Minibinder substitutions against a Rhizobium toxin

The target is a toxin from Rhizobium, possibly a single domain of it: MKKLVFSPSATSDIDQIYDYTEEKWGYERADDYVFALRDRCHALVKGIARGRKVNGIKRDYLALASGSHFIIYKDGAQTVTIIRILHQRMNIVAHL

The starting minibinder is: MSLLRRVRRAARKVNLHIRLSGDESKRAKSILKEQEEIAKEAERIAEELGEESEEAQEKLRELLERQNELLEEIEEIAENNQ

Predicted starting complex, target first:
Amino acid sequence: MKKLVFSPSATSDIDQIYDYTEEKWGYERADDYVFALRDRCHALVKGIARGRKVNGIKRDYLALASGSHFIIYKDGAQTVTIIRILHQRMNIVAHL
Amino acid sequence: MSLLRRVRRAARKVNLHIRLSGDESKRAKSILKEQEEIAKEAERIAEELGEESEEAQEKLRELLERQNELLEEIEEIAENNQ
């Protein structure tokens, strides 16, 4: 089974999502939301979910929707790498 | 946001990052244990002294600084494991 790895930028994205969600809806909602993001990431490793290619980027990056965010990732032979987790209203190309 | 709420948030973030990484190393377990001890101490300080007292705020600020160091440490471990 492939390894799941979070980039430093993705870790920072999760921190910011947690802070925003906790401030707006409280810590229970923030926990639920962030662990749902993690579960979507694990679904990529298990082959249960698959994102789609991001237009305008030459890299092998894929995007998978989760809640109000896109999980931007790279699907390697042995590793699924989470590159960024961006709000769906963000310009994905500009933030990569 | 109160200092006690900041300590509680920092504790949750340390736990979050370790759970997200899946790191079960001795170092990660040590960080979790220290974070739990800090969180318990913060609750005891707030209960005993009142969280808004000058003495409590000084102690809570010190605990928060230590938790932020733990958070930085676990984030560095995650970066190095890639």
């Amino acid at each position: 089974m492939k390894k799941l790895v979070f980039s430093p930028s993705a870790t920072s994205d999760i921190d910011q999502i947690y802070d925003y969600t906790e401030e707006k809806w409280g810590y229970e909602r923030a926990d639920d939301y962030v662990f749902a993001l993690r579960d979507r990431c694990h679904a990529l490793v298990k082959g249960i979910a698959r994102g789609r290619k991001v237009n305008g980027i030459k890299r092998d990056y894929l995007a998978l929707a989760s809640g109000s965010h896109f999980i931007i990732y790279k699907d390697g032979a042995q590793t699924v790498t989470i590159i960024r987790i961006l709000h769906q209203r963000m310009n994905i190309v500009a933030h990569l | 946001m109160s200092l006690l709420r900041r300590v509680r948030r920092a504790a949750r973030k340390v736990n979050l990052h370790i759970r997200l990484s899946g790191d079960e190393s001795k170092r990660a377990k040590s960080i979790l244990k220290e974070q739990e001890e800090i969180a318990k101490e913060a609750e005891r300080i707030a209960e005993e002294l009142g969280e808004e007292s000058e003495e409590a705020q000084e102690k809570l600020r010190e605990l928060l600084e230590r938790q932020n160091e733990l958070l930085e440490e676990i984030e560095e471990i995650a970066e190095n494991n890639q």

All structures and outcomes described here come from a structural model and are plausible predictions, untested by experiment.

Step 1 applies N15G+S53A to the starting design, the first incumbent, and the variant ranks worse. Neither binder residue, N15 in helix 1 or S53 in a loop, is in steady contact with the target, yet the model can no longer place the binder with confidence. The contacts do not explain this, though glycine may destabilize the helix.

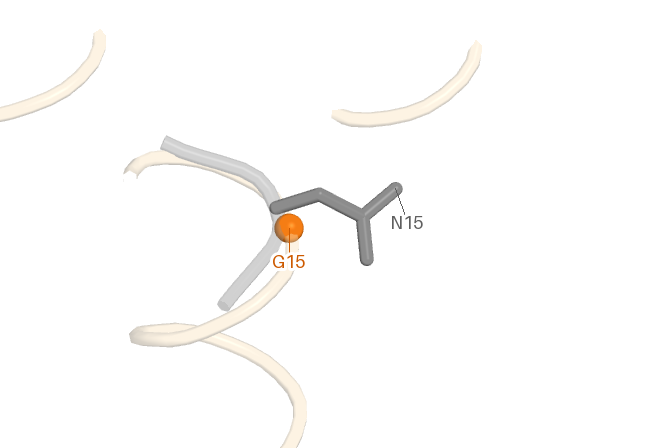
Binder substitution N15G, with no target residue near enough to draw; close-ups show old side chains in gray, new ones in orange and target residues in blue. Each close-up shows one of several predicted models, with close polar atoms joined by dashes; only those that persist from model to model count as bonds in the text.

Step 2, K13Q, underperforms in silico. In helix 1, binder K13 lies against target Y18 and forms a salt bridge with target D19. With glutamine there, no reliable binding mode emerges, probably because a neutral amide cannot replace the charge pairing.

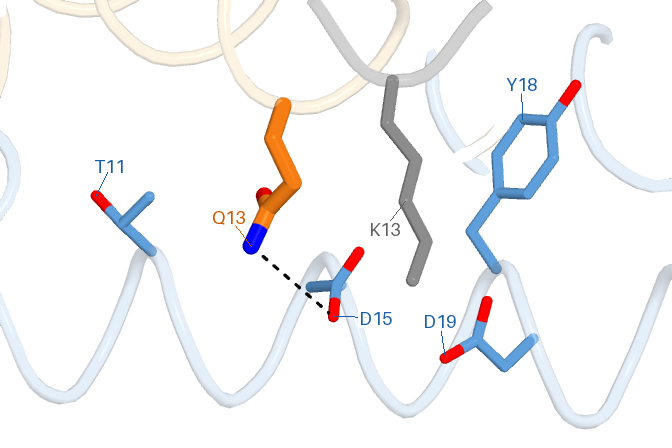
Binder substitution K13Q with target T11, D15, Y18 and D19.

Step 3 tries R19F in helix 1, which is predicted to be tolerated but no better, so it is not kept. Binder R19 rests on target F35, close to the like charge of target R38. Phenylalanine lies against R38 instead, and binder R12 gains a salt bridge to target D31. Losses may offset this, as binder K13, L16 and Q82 part from target Y18, F35 and V5, respectively.

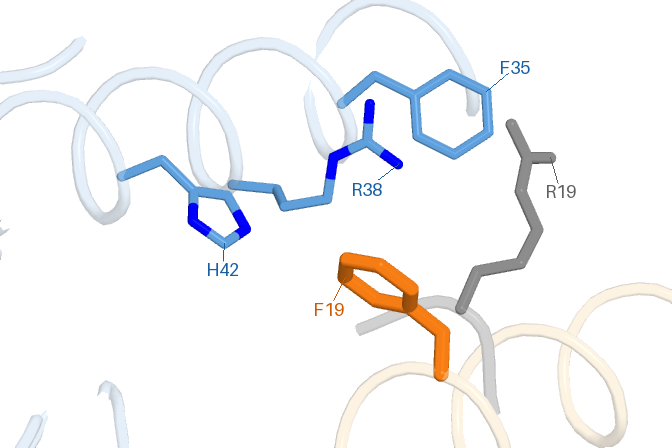
Binder substitution R19F with target F35, R38 and H42.

In step 4, H17N makes the design less likely to bind, by the model. Binder H17, in helix 1, touches target T11 and hydrogen bonds to target D15. The variant's placement is uncertain, perhaps because asparagine is too small to do both jobs.

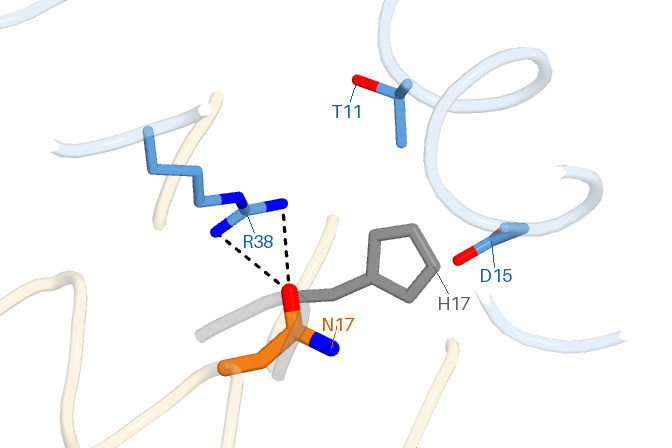
Binder substitution H17N with target T11, D15 and R38.

Step 5, R9Q+K13Y, ranks far worse. From helix 1, binder R9 forms salt bridges with target D19, E22 and E23, while binder K13 also pairs with D19. The variant yields no dependable complex. Removing positive charge opposite this acidic patch is the likely cause, though the share of each substitution is unknown.

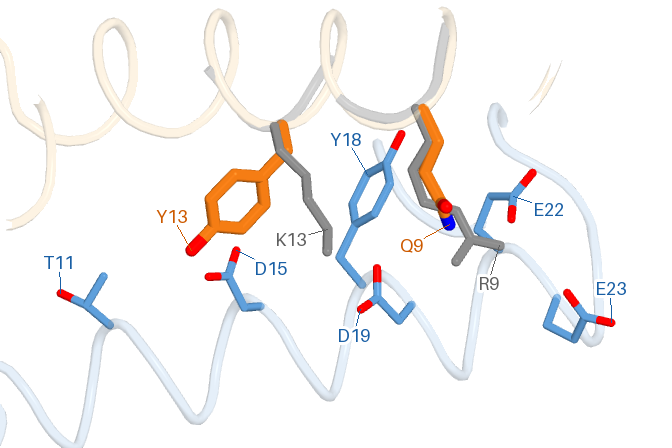
The R9Q+K13Y variant laid onto the incumbent's pose, with target Y18, D19, E22 and E23.

Step 6 introduces E75R in helix 3, and the variant outperforms the starting design in silico, becoming the incumbent. Binder E75 sits against target T11, near the negative charge of target D15. Arginine lies along D15 and forms a salt bridge with it. Turning repulsion into attraction appears to outweigh losses at the binder's tail, where Q82 gives up its contact with target V5 and its hydrogen bond to the backbone of target F6.

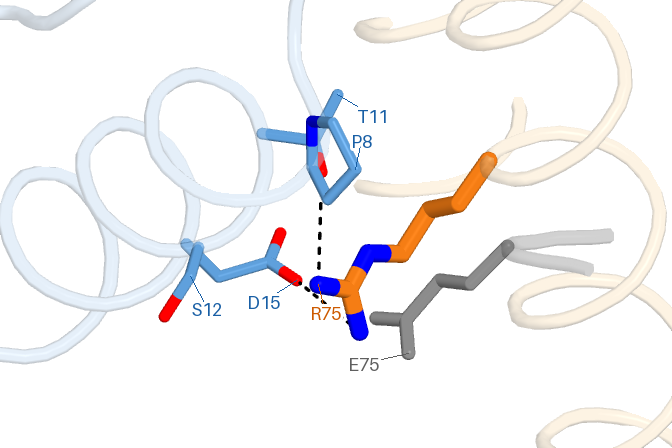
Binder substitution E75R with target P8, T11, S12 and D15.

Step 7, R12I, is expected to reduce affinity. Binder R12, in helix 1, leans on target Y27, and isoleucine touches both Y27 and target Y18. However, the binder shifts, its K13 leaving target Y18 and its E79 leaving target P8. A short, branched side chain may reach these tyrosines only at a cost to the fit elsewhere.

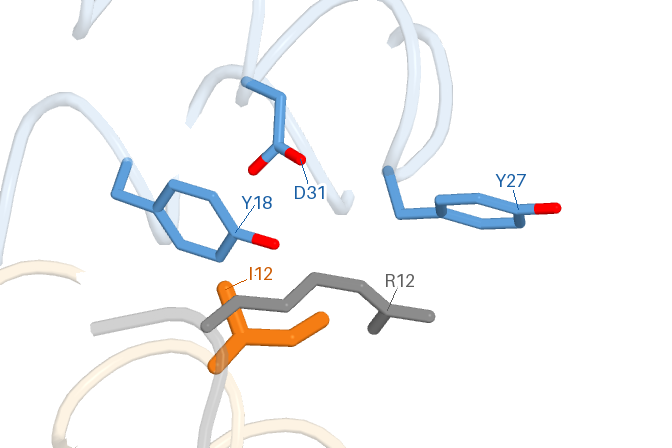
Binder substitution R12I with target Y18, Y27 and D31.

Step 8 tests H17E+R19A, which ranks worse. In the incumbent, H17 touches target I14 and hydrogen bonds to target D15, while R19 rests on target F35 and hydrogen bonds through its backbone to target R38. In the variant, E17 pairs with R38 and A19 has no lasting contact. The binder moves, gaining a salt bridge from its K13 to target D15, but its R75 nears the like charge of R38 and its E79 leaves target P8. An acid facing D15 could drive the move, although the substitutions are not tested apart.

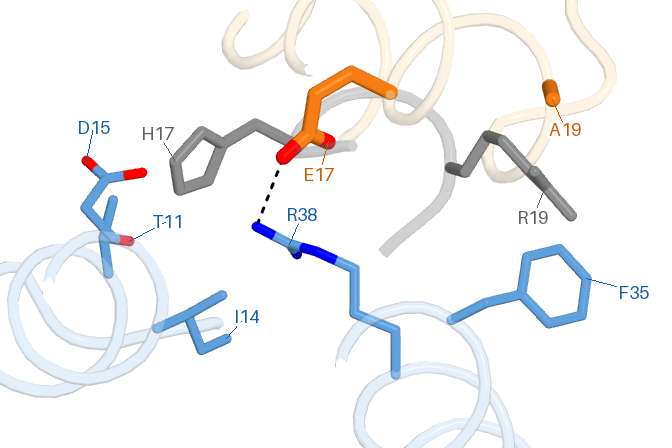
Binder substitutions H17E+R19A with target I14, D15, F35 and R38.

Step 9, R19A+N81G, is predicted to be advantageous, and both substitutions are carried forward. Binder A19 keeps the contact with target F35 but lacks the backbone hydrogen bond to target R38. At the end of helix 3, binder N81 only grazes target L4 and V5, and glycine does the same while also brushing target K3. Removing a positive charge near R38 may help, but neither substitution can be credited alone. The result does make H17E the likelier source of the loss in step 8.

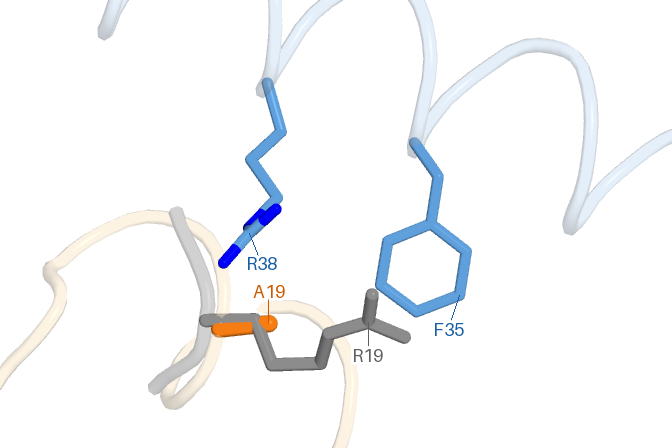
Binder substitution R19A with target F35 and R38.

With R9N, step 10 underperforms in silico. Binder R9 lies across target Y18 and D19 and pairs with target D19, E22 and E23. Asparagine reaches only E22, through contact and a hydrogen bond. Elsewhere, binder L16 loses target Y18 and binder E79 gains target T11. Spanning the acidic patch seems to take arginine's length and charge.

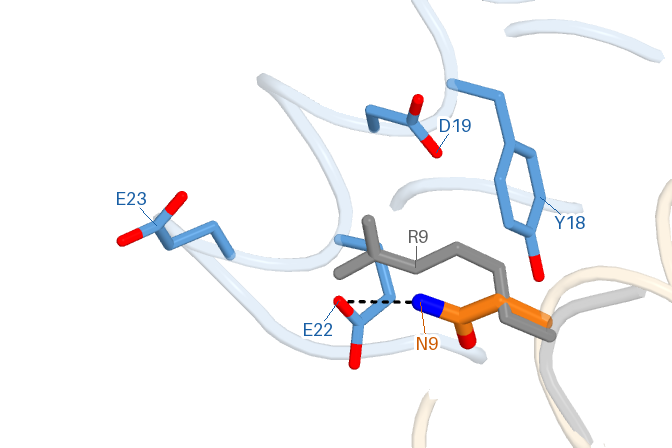
Binder substitution R9N with target Y18, D19, E22 and E23.

Step 11, L16F, is expected to enhance affinity and joins the incumbent. Binder L16, in helix 1, nestles among target Y18, V34 and F35. Phenylalanine keeps V34 and F35 and trades Y18 for target I14. The larger ring plausibly fills this hydrophobic part of the target more completely.

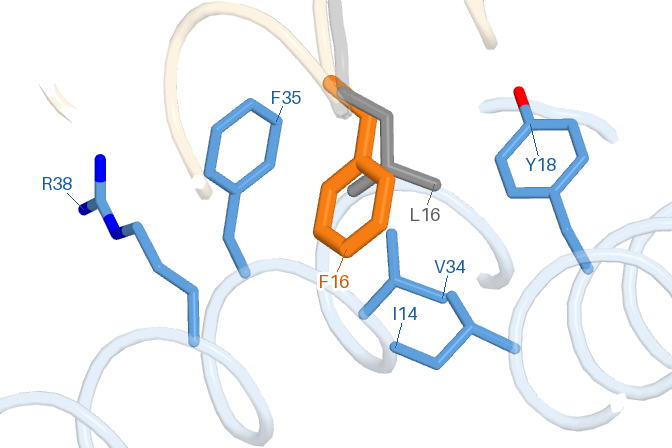
Binder substitution L16F with target I14, Y18, V34, F35 and R38.

In step 12, R12E+K13L is predicted to be severely damaging. Binder R12 covers target Y18 and Y27, and binder K13 lies against target D15 and Y18 while pairing with target D19. The model finds no convincing arrangement for the variant. Exchanging these basic residues for an acid and a hydrophobe probably spoils the charge match with an acidic surface.

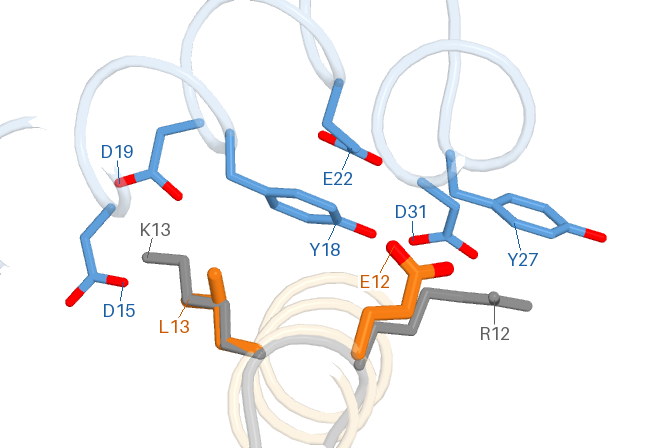
The R12E+K13L variant laid onto the incumbent's pose, with target D15, Y18, D19, Y27 and D31.

Step 13, K13L+R75T, is much less likely to bind, by the model. It removes the binder side chains that form salt bridges with target D19 and D15, respectively, and the binder's position becomes uncertain. K13L is shared with step 12, which fits a need for lysine there, but its partner substitutions may contribute to both results.

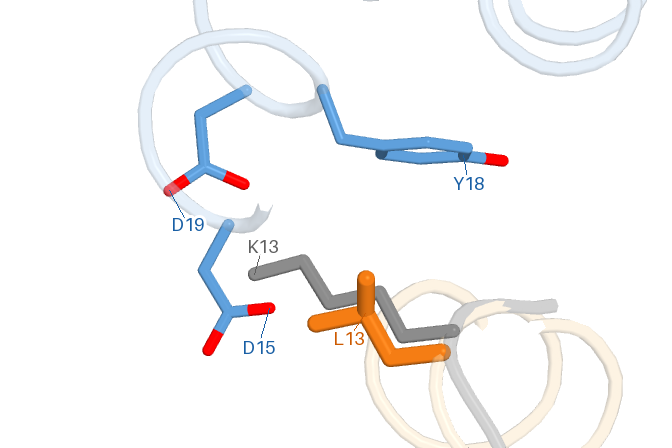
Binder substitution K13L with target D15, Y18 and D19.

Step 14 places E79I in helix 3 and ranks about level with the incumbent, which stays. Binder E79 touches target P8 and T11 and hydrogen bonds to the threonine. Isoleucine retains only P8, suggesting that the hydrogen bond adds little.

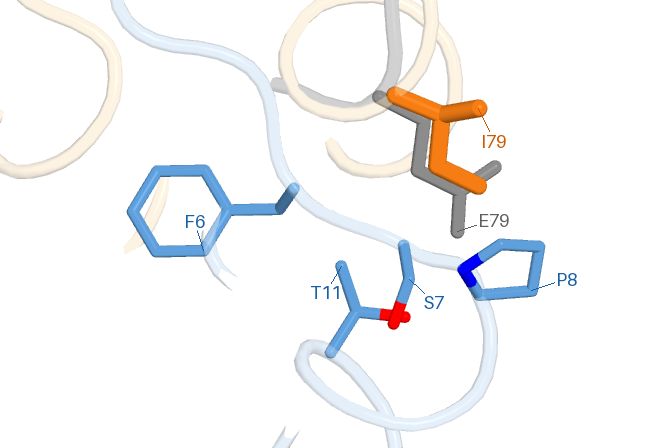
Binder substitution E79I with target F6, S7, P8 and T11.

Step 15, R6Q, is predicted to be neutral and is not adopted. Neither arginine nor glutamine at this helix 1 position holds a steady contact with the target, which may be why this positive charge is dispensable.

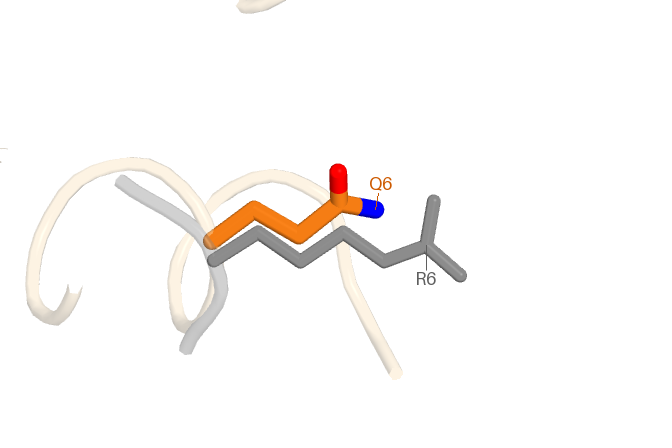
Binder substitution R6Q, with no target residue near enough to draw.

Step 16 applies L20T+G81N, which ranks far better and becomes the incumbent. Binder L20, in helix 1, sits against target F6 and R38, with a backbone hydrogen bond to target H42. Threonine keeps F6 and R38 without that bond, and the restored binder N81 merely skims target V5. Binder F16 now reaches target R38, binder R9 settles against target E22, and binder R5 hydrogen bonds to the E22 backbone. In exchange, binder R9 loses its salt bridge to target E23, binder A19 leaves target F35, and binder A78 loses a backbone hydrogen bond with target F6. A smaller residue at position 20 might let helix 1 seat better, but the contacts do not clearly explain so large a gain, and it belongs to the pair.

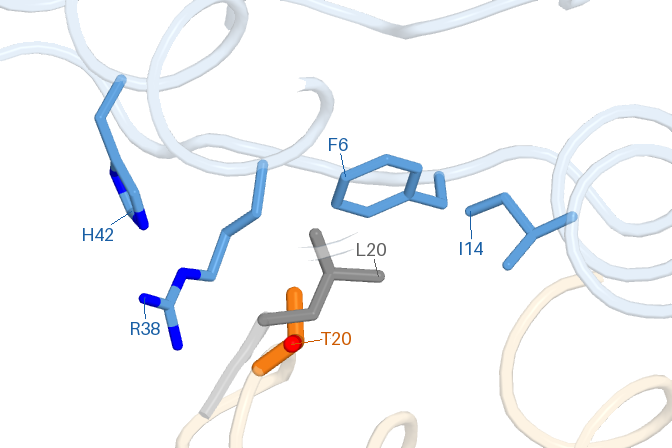
Binder substitution L20T with target F6, I14, R38 and H42.

Step 17, R9Q+F16D, underperforms by a wide margin in silico. In the incumbent, R9 pairs with target D19 and E22, and F16 fits among target I14, V34, F35 and R38. The variant cannot be placed reliably. Glutamine gives up the salt bridges and aspartate brings a charge to a largely hydrophobic site, so either or both could be responsible.

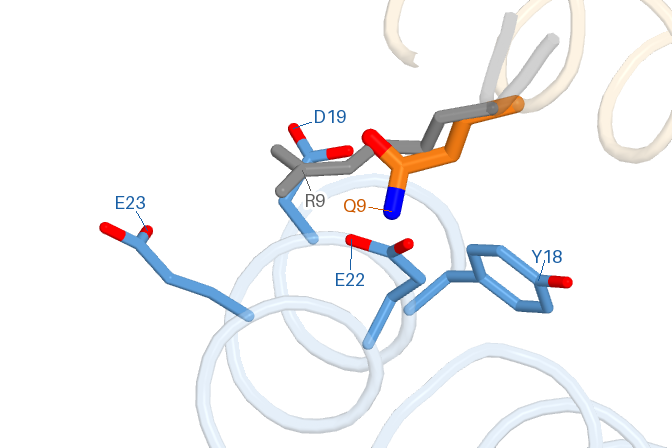
Binder substitution R9Q, with the variant laid onto the incumbent's pose beside target Y18, D19, E22 and E23.

The best design overall is the variant from step 16. It differs from the start by L16F+R19A+L20T+E75R, ranks far better, and has a confidently predicted interface. Its sequence is: MSLLRRVRRAARKVNFHIATSGDESKRAKSILKEQEEIAKEAERIAEELGEESEEAQEKLRELLERQNELLEEIREIAENNQ

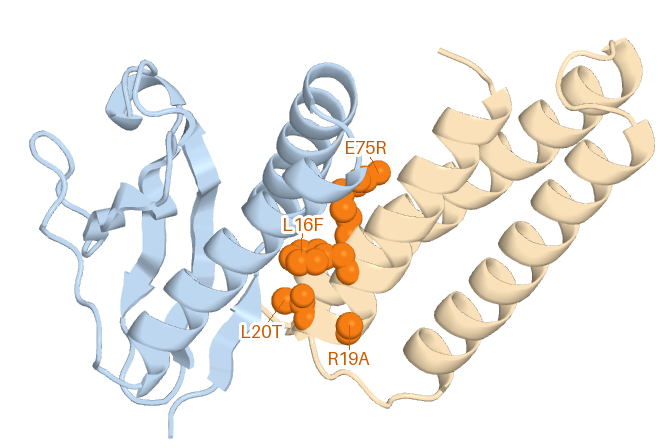
The whole final complex, with the target in pale blue, the binder in pale orange and side chains that differ from the start as orange spheres.

Against this target, the predictions favor long, positively charged side chains facing the acidic helical surface. Binder R5 and R9 pair with target E22, binder R9 and K13 with target D19, and binder R75 with target D15. Histidine is preferred at binder position 17, where it hydrogen bonds to D15, and arginine at position 12, where it lies over target Y18 and Y27. The hydrophobic patch of target I14, V34 and F35 is better served by an aromatic ring than by leucine at binder position 16. The best design has small residues at positions 19 and 20, though each arrives alongside another substitution. Binder A78, E79 and Q82 cover the edge around target P8, and binder positions 6 and 79 tolerate the changes tried.

The predictions disfavor neutral replacements for binder R9 or K13, isoleucine at position 12, asparagine at 17 and glutamate at 75. On the weaker evidence of paired substitutions, they also argue against acidic residues at binder positions 12, 16 and 17.